# Reading an antibody interface with a DUF3553 protein

The target is a DUF3553 domain-containing protein from Crateriforma, and the sequence used here may be just one domain of it. The binding site spans loops, strands and a short helical stretch, and it is rich in arginine and threonine.

Target sequence: MNSHVAPRHFSVGDRLVDPERPKWGTGVVVRDSSAARSPTVGQRLDVEWEHRGLTTVLTATRNLKPLDA

The binder is an antibody Fv, made of a heavy and a light variable domain.

Starting design: VH: QVQLVQSGAEVKKPGSSVKVSCKASGGTFSDDDFSWVRQAPGQGLEWMGGIIPISGTTNYAQKFQGRVTITADESTSTAYMELSSLRSEDTAVYYCARLDQNGVADVMDVWGKGTTVTVSS VL: QSVLTQPPSVSAAPGQKVTISCSGSSSLGSDFIVSWYQQLPGTAPKLLIYDNNQRASGIPDRFSGSKSGTSATLGITGLQTGDEADYYCGTLLGNGRPSRVFGGGTKLTVL

Backbone model:
């Protein structure tokens, strides 16, 4: 059974946080390598975190929150 | 290189609980996520649930919701899986696996050797 | 109903090529991300392929992955007797939390 909630969409340059990993600080999206946006997996993003460095995330598996309005 | 060392085999009676440990070495424990996967004899792999150690956040497969508890102890770099109300169908090898959050997209790239749990009267 | 469907077995001779399919149910849509795992007899699973077609560290290039629409494929060329194993595809489900599912597994026999 798939989730009923679509993942949030982010663009390159967006600032975000992962509330489940608070020690990582603020992330900045540096690359969107998604082939196409998907309700199942969302986007595939490279994010540079203040205190962790570069990670690759799938937005469908993370509860990412935008920092900017 | 991360290695995962699991606790030894267990023999349990129906209705009891089992708690399996998974000690990570060679990496930064709180930078990774961990999952538990079981495999009954002659059967395929079955994801049970996982944990984000830095926050303690867990997610469980619907089949195991209410019977499984996954925890992590950052001070010992150890994840635990506890399965309660054991039945004979819970006889399986229980694996822990690391999900590397550093450039590998949410896949289980390091696995423990497994812990055999046998449930019999 | 399985979310990921694999054939129960495949076989081929040493030196040949074999492919193993993994078909996603309609509930996944067409853009799910596939990983592949090898389980040699009596051992833990080992990651082979992630992100549909990326080889994990240390995996020789005779292992390859591809995906088109709702179907993913693991390819093994130059088949060796040591490749005889069970192979599982896997994917993730859910929004914001990891939830994993595996295919039923494919037993590869090298004859």
């Amino acid at each position: 059974m798939n989730s009923h909630v679509a993942p949030r969409h982010f663009s390159v340059g967006d600032r975000l946080v992962d509330p489940e990993r608070p020690k990582w600080g603020t992330g900045v999206v540096v690359r969107d390598s998604s082939a196409a946006r998907s309700p199942t997996v969302g986007q595939r993003l490279d994010v540079e975190w203040e205190h962790r460095g570069l990670t690759t995330v799938l937005t469908a598996t993370r509860n990412l929150k935008p920092l900017d309005a | 290189q991360v290695q995962l060392v699991q606790s030894g085999a267990e023999v349990k009676k129906p209705g009891s609980s089992v708690k399996v440990s998974c000690k990570a070495s060679g990496g930064t424990f709180s930078d990774d996520d961990f999952s538990w996967v079981r495999q009954a004899p002659g059967q395929g792999l079955e994801w049970m649930g996982g944990i984000i150690p830095i926050s303690g956040t867990t997610n469980y497969a619907q089949k195991f919701q209410g019977r499984v508890t996954i925890t992590a102890d950052e001070s010992t770099s150890t994840a635990y899986m506890e399965l309660s109300s054991l039945r004979s169908e819970d006889t399986a090898v229980y694996y822990c696996a690391r999900l590397d959050q550093n450039g590998v997209a949410d896949v289980m790239d390091v696995w423990g050797k497994g812990t055999t749990v046998t449930v019999s009267s | 109903q399985s979310v990921l469907t694999q054939p129960p077995s495949v076989s081929a001779a040493p030196g040949q090529k074999v492919t193993i399919s993994c078909s996603g149910s309609s509930s996944l849509g067409s853009d799910f991300i596939v990983s592949w795992y090898q389980q040699l007899p009596g051992t833990a699973p080992k990651l082979l392929i992630y992100d549909n077609n990326q080889r994990a560290s240390g995996i020789p290039d005779r292992f390859s992955g591809s995906k088109s629409g709702t179907s993913a494929t693991l390819g093994i060329t130059g088949l060796q007797t040591g490749d005889e194993a069970d192979y599982y595809c896997g994917t993730l489900l859910g929004n914001g939390r990891p939830s994993r599912v595996f295919g039923g597994g494919t037993k590869l026999t090298v004859l």

All the structures and binding effects below are computed, so however plausible they look, they are predictions without measurements behind them.

Residues are numbered sequentially along each chain, not by an antibody scheme. Binder residues are labelled heavy or light, and unlabelled ones, such as E20 or R62, belong to the target. Each mutant is built on and compared with the best design so far, called the working design.

## 1. Heavy I52V + Q101E + V104I and light L92V

At the start, heavy I52 rests against E20 and R21, while heavy Q101 lies on W24 and hydrogen-bonds to R62. Heavy V104 has no lasting contact, and light L92 touches L58 and T61.

The mutant ranks far better and becomes the working design. Heavy E101 keeps W24 and forms a salt bridge with R62, and heavy I104 reaches R44, T56 and L58. Heavy V52 retains R21, light V92 retains T61, and light N95 gains a backbone hydrogen bond with A60. The charge pair and added packing plausibly help, though this mutant cannot separate their effects.

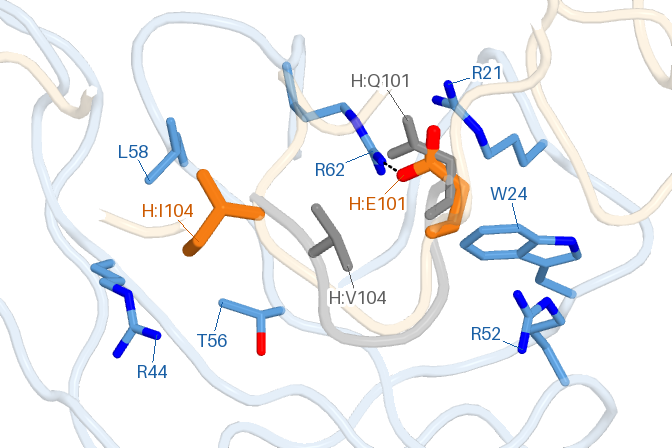
Heavy Q101E + V104I, with old side chains in gray, new ones in orange, and target residues including W24, R44, T56, L58 and R62 in blue. Each close-up shows one of several predicted models, with close polar atoms joined by dashes; a bond that most other predictions lack is treated as absent in the text.

## 2. Heavy E101G and light D31N + G96D + P98A

Heavy E101 contacts W24 and R62. Light D31 sits along S38, P39 and T40, hydrogen-bonding to T40 and V41. Light G96 pairs its backbone with those of A60 and N63, and light P98 leans on T61.

The modelled interaction gets much weaker, and the changes are dropped. The binder shifts, light N31 keeps only packing against T40, and the other new residues merely graze the target. Losing a salt bridge along with several hydrogen bonds is the likely cause.

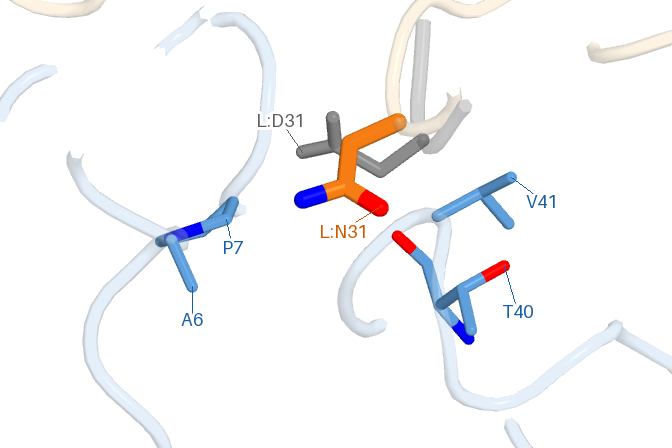
Light D31N near T40 and V41, with the old binder laid onto the new pose.

## 3. Heavy D33F + S55R + E101D and light D51N

Heavy D33 forms a salt bridge with R21, heavy E101 with R62, and light D51 with R44. Heavy S55 hydrogen-bonds to the backbone of E20.

This combination ranks worse and is set aside. The pose moves and those interactions disappear. Heavy F33 now touches E20, while heavy D101 and D32 pair with K23. The new lysine contacts apparently do not make up for what is lost.

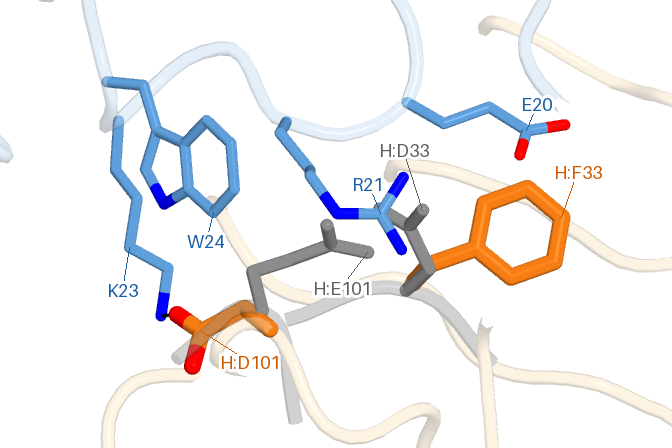
Heavy E101D + D33F with E20, R21, K23 and W24, the old binder overlaid on the new pose.

## 4. Heavy G103Y

Heavy G103, in CDR-H3, only brushes T56.

Tyrosine here is predicted to strengthen binding, and it joins the working design. It too only brushes T56, so direct contact does not explain the gain. Over in CDR-L1, light D31 gains packing against V41 and light F32 against T40, while light G29 takes over light L28's backbone bond to T40. Replacing a flexible glycine may steady CDR-H3 and subtly reseat the antibody.

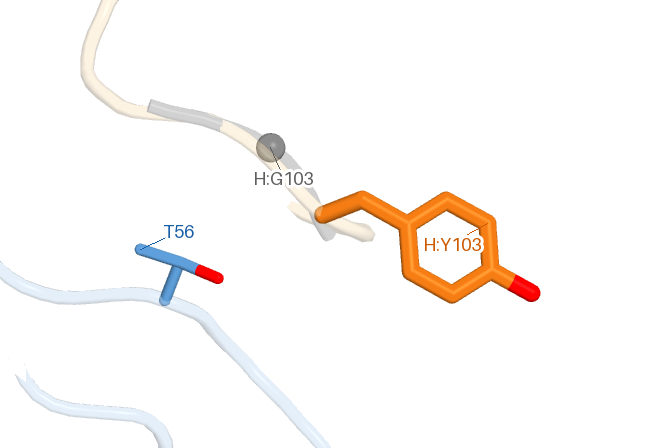
Heavy G103Y beside T56.

## 5. Light D51S

Light D51, in CDR-L2, forms a salt bridge with R44.

The change is predicted to destabilize the complex severely, so aspartate stays. Serine makes no lasting contact, and hydrogen bonds from heavy N102 to R52 and from light D31 to V41 also go. A short, neutral side chain probably cannot hold R44 as a carboxylate does.

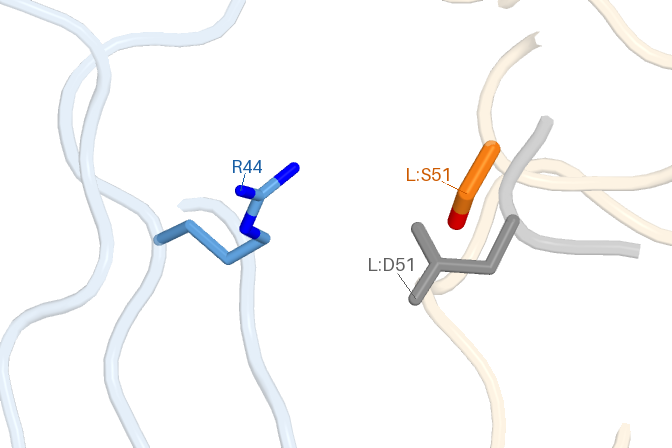
Light D51S and the target's R44.

## 6. Light D31Q

Light D31 nestles against S38, T40 and V41, hydrogen-bonding to the T40 side chain and the backbones of T40 and V41.

Glutamine ranks worse and is not kept. It touches only S38, and light F32 loses T40. A compact carboxylate is well suited to accepting hydrogen bonds from a loop's backbone NH groups, and the longer, neutral amide seems to fit less well.

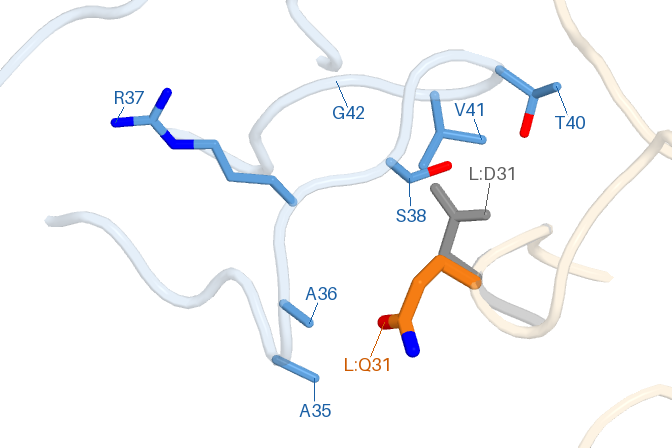
Light D31Q beside the target stretch from A35 to G42.

## 7. Light V92L

Light V92, in CDR-L3, sits against T61. This change restores the starting leucine.

The modelled interaction gets weaker, so valine remains. Leucine still touches T61, but the backbone bond between light N95 and A60, gained in mutant 1, is lost. The smaller residue probably lets the loop settle against the target, which suggests that it contributed to that earlier gain.

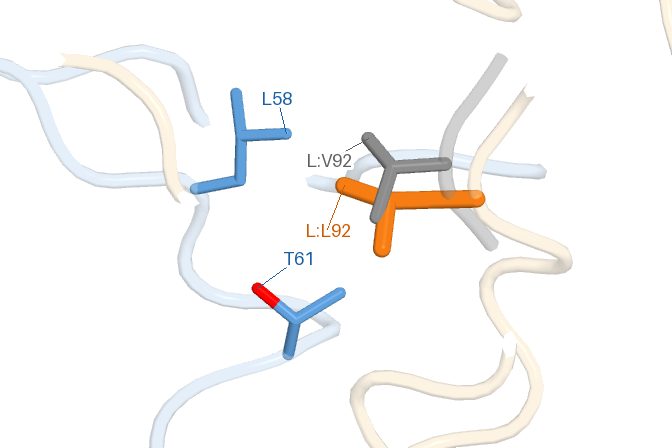
Light V92L with L58 and T61.

## 8. Light S99T

Light S99 lies in CDR-L3 without any persistent target contact.

The ranking is essentially unchanged, and the working design keeps serine. Threonine does not engage the target either, so its extra methyl group appears to matter little.

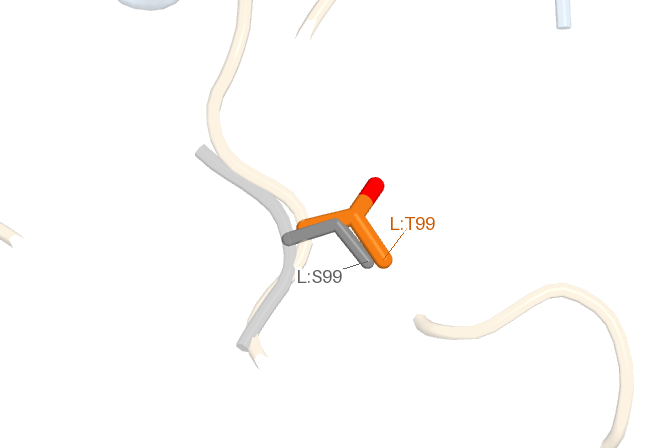
Light S99T, with no target residue close enough to draw.

## 9. Heavy T57N

Heavy T57, in CDR-H2, packs against E20.

Asparagine is predicted to weaken binding and is discarded. It still packs against E20, so the contacts offer no clear explanation. Threonine's branched shape may better support the local backbone.

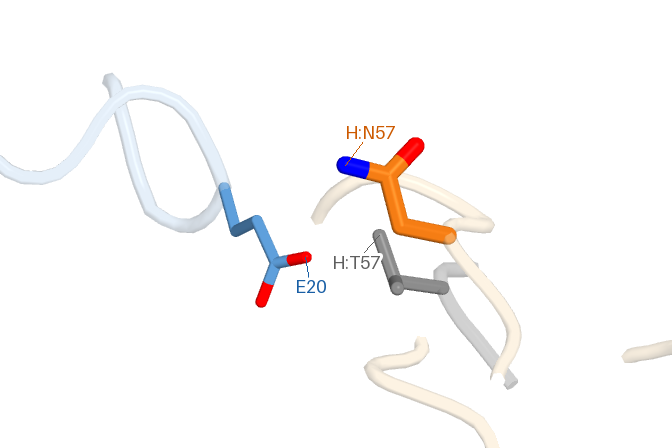
Heavy T57N next to E20.

## 10. Light R97F

Light R97 paired with E20 in the starting design, but in the working design it only skims A60 and T61.

The mutant ranks far worse, and arginine stays. No reliable binding pose emerges, so new contacts cannot be read. A flexible positive side chain within reach of E20 may matter more than its faint contacts suggest.

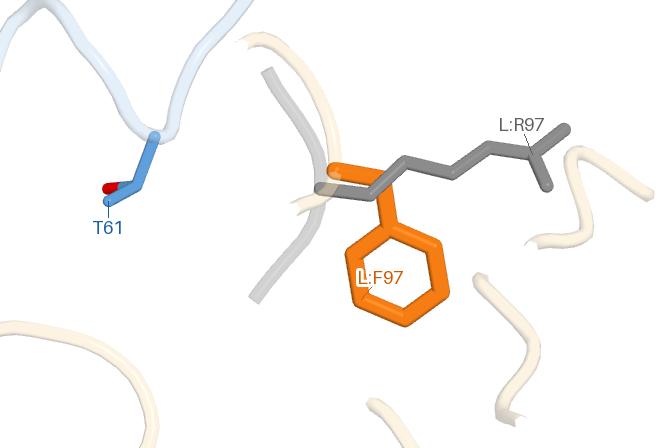
Light R97F near T61.

## 11. Light G29P

Light G29, in CDR-L1, hydrogen-bonds to T40 through its backbone.

With proline, the modelled interaction gets much weaker, and the change is rejected. Light P29 touches T40, but the backbone bond is gone and light D31 loses its hold on T40 as well. Proline lacks a backbone NH and allows few conformations, so it probably distorts the loop that positions this aspartate.

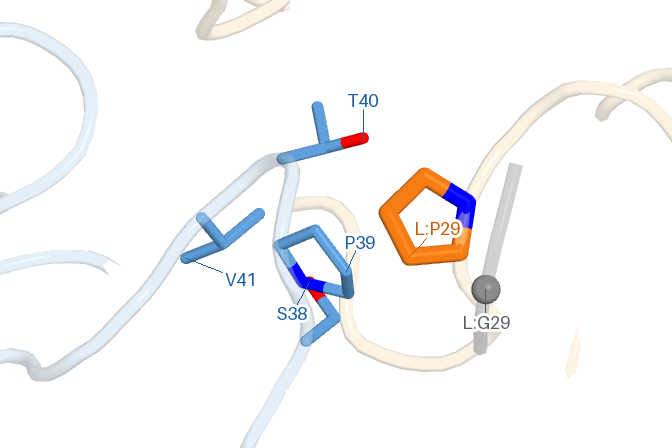
Light G29P with S38, P39, T40 and V41.

## 12. Heavy V52I + N102I + Y103L

Heavy V52 touches R21, heavy N102 hydrogen-bonds to R52, and heavy Y103 grazes T56.

This mutant ranks about the same, leaving the working design as it is. Heavy I52 adds contact with E20, heavy I102 trades the hydrogen bond for packing against R52, and heavy L103 has no stable partner. Unless opposing effects cancel, these positions are fairly tolerant. That would fit the idea that mutant 4 benefits from removing glycine more than from adding a ring.

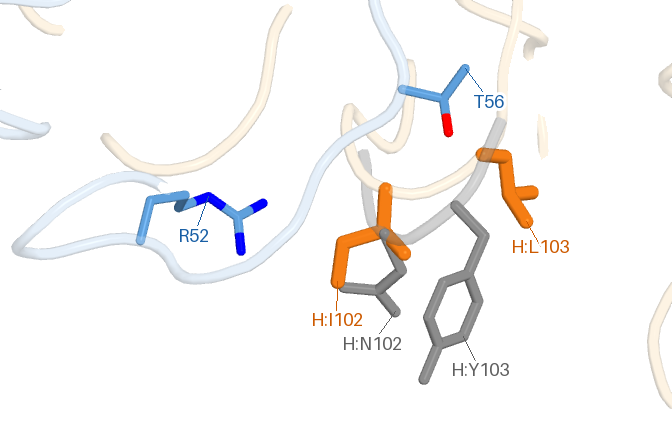
Heavy N102I + Y103L with R52 and T56.

## 13. Heavy T58A + L99A and light R100H

These residues lie in CDR-H2, CDR-H3 and CDR-L3 respectively, and none is in regular contact with the target.

Together the changes are predicted to stabilize the complex, and all three enter the working design. The new residues make no lasting contact either. However, heavy D33 and D106 gain salt bridges with R62 and light R97 settles against E20, while heavy N102 loses its bond to R52. Smaller side chains may give the loops room to aim their charges, although no single change can take the credit.

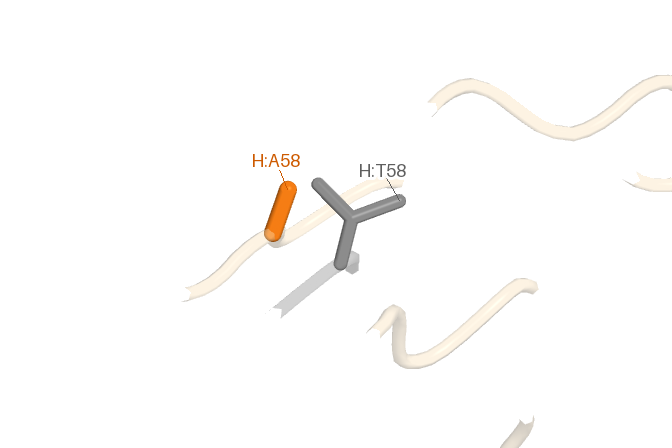
Heavy T58A, with no target residue near enough to show.

## 14. Light G96V

Light G96 makes backbone-to-backbone hydrogen bonds with A60 and N63.

Valine is predicted to weaken binding sharply, so glycine is retained. The backbone now bonds to A60 and R62, and the valine rests on N63. The contacts alone hardly explain so large a loss. This turn may need a shape that glycine adopts easily, which would also fit the lost bonds with aspartate here in mutant 2.

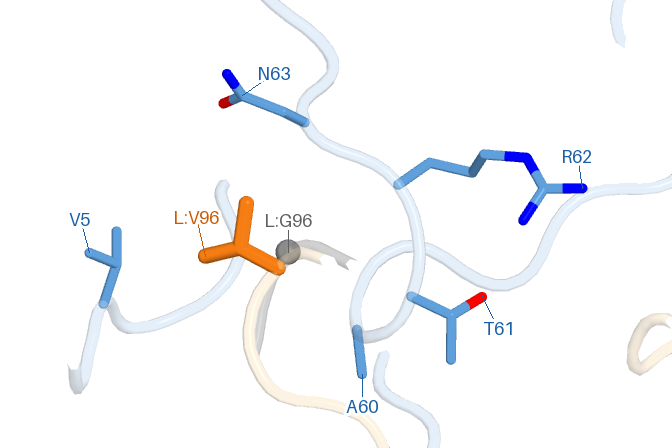
Light G96V among V5, A60, T61, R62 and N63.

## 15. Heavy V52D and light V92Y + G94V + P98T

Heavy V52 lies against R21. Light V92 and P98 both touch T61, and light G94 lightly contacts A60 and T61.

The result ranks far worse and is not carried forward. The antibody cannot be placed on the target with confidence. Since even leucine is unfavorable at light 92, crowding by tyrosine is a reasonable suspect, but any of the changes could contribute.

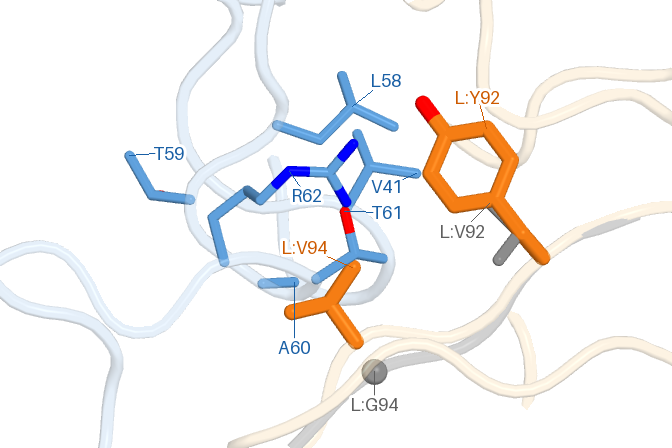
Light V92Y + G94V near L58, A60 and T61, with the mutant laid onto the earlier design's pose.

## 16. Heavy D106E and light F32I + R97P

Heavy D106 forms a salt bridge with R62, light F32 rests on T40, and light R97 now has a salt bridge with E20.

These changes are predicted to destabilize the complex greatly, and none is kept. The pose is too uncertain to interpret. Proline removes a positive charge and constrains CDR-L3, which may echo mutant 10, though its effect is not isolated here.

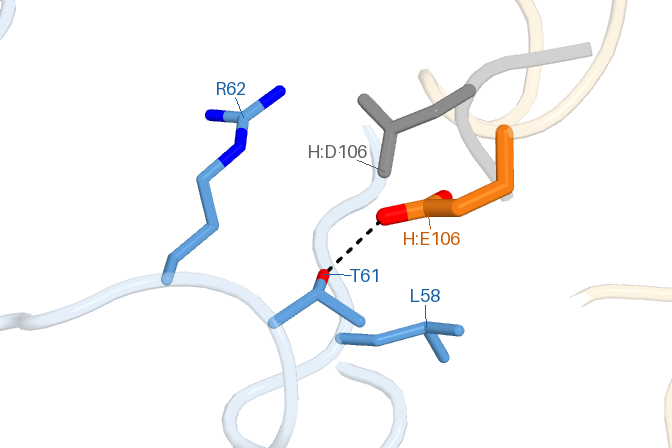
Heavy D106E with L58, T61 and R62.

## 17. Heavy D100V

Heavy D100, in CDR-H3, makes only glancing contact with R52.

The modelled interaction gets weaker, so aspartate stays. Valine finds no steady partner, heavy D33 loses its bridge to R62, and heavy E101 comes away from W24. The aspartate may help by organizing nearby residues or by adding negative charge opposite a basic surface.

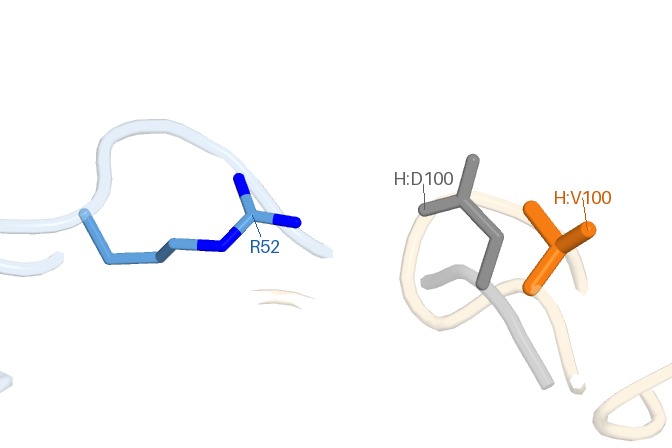
Heavy D100V near R52.

## 18. Heavy T57N and light F32S + L93M

Heavy T57 packs against E20 and light F32 against T40, while light L93 just reaches T40 and T61.

The mutant ranks far worse and is dropped. In a shifted pose, light S32 loses T40, heavy N57 only skims E20, and light M93 grazes T61. Heavy S55 loses its bond to E20, and packing against K23 and W24 is lost, though contacts form elsewhere with R21 and S34. Heavy T57N was already unfavorable alone, and removing the aromatic ring may add to the cost.

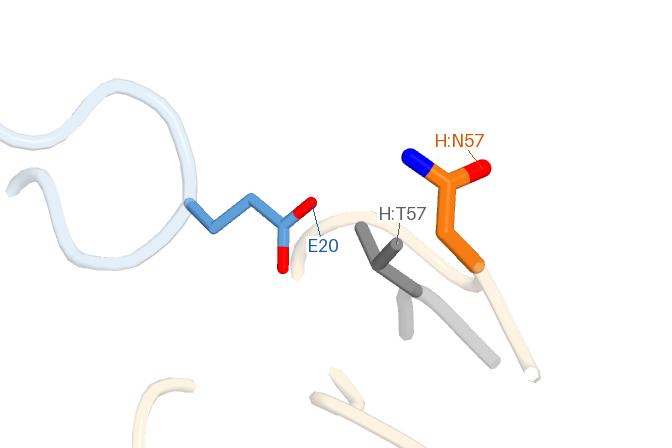
Heavy T57N beside the target's E20.

## The best design

Mutant 13 is the best overall. It carries heavy I52V + T58A + L99A + Q101E + G103Y + V104I and light L92V + R100H. It ranks far better than the start, and its interface is predicted with confidence.

Final sequence: VH: QVQLVQSGAEVKKPGSSVKVSCKASGGTFSDDDFSWVRQAPGQGLEWMGGIVPISGTANYAQKFQGRVTITADESTSTAYMELSSLRSEDTAVYYCARADENYIADVMDVWGKGTTVTVSS VL: QSVLTQPPSVSAAPGQKVTISCSGSSSLGSDFIVSWYQQLPGTAPKLLIYDNNQRASGIPDRFSGSKSGTSATLGITGLQTGDEADYYCGTVLGNGRPSHVFGGGTKLTVL

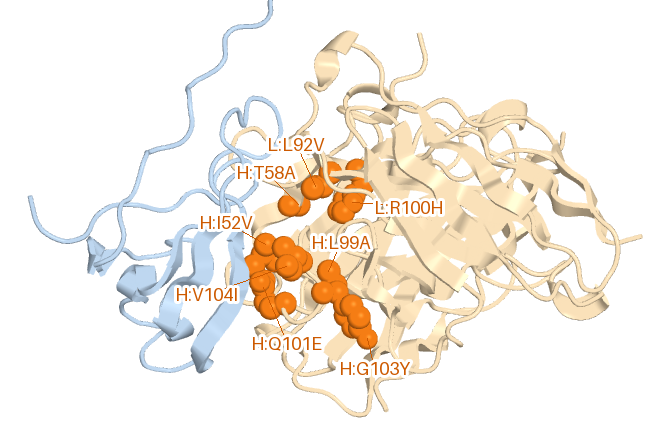
The whole final complex, with the target in pale blue, the binder in pale orange, and side chains that differ from the start as orange spheres.

## What this target wants from a binder

The predictions favor acidic side chains facing the target's arginines: heavy D33 at R21 and R62, heavy E101 and D106 at R62, and light D51 at R44. Of these, light D51 has the clearest individual support. Opposite E20, they favor a positive light R97, with heavy S55 supplying a hydrogen bond and heavy T57 packing alongside.

They also favor a close fit to the target's loop backbones. At T40 and V41, that means a short aspartate at light 31, supported by light G29 and the ring of light F32. From A60 to N63, it means a compact valine at light 92 and glycine at light 96, with backbone bonds from light N95 and G96. Heavy V52, I54 and I104 and light I33 and P98 add nonpolar packing. Away from direct contact, tyrosine is preferred to glycine at heavy 103, and the smaller residues at heavy 58, heavy 99 and light 100 are favored as a group.

The changes to avoid, on these predictions, are removing the paired charges, adding bulk at light 92 or 96, and putting proline at light 29. Even a residue that hardly meets the target, such as heavy D100, can be costly to replace.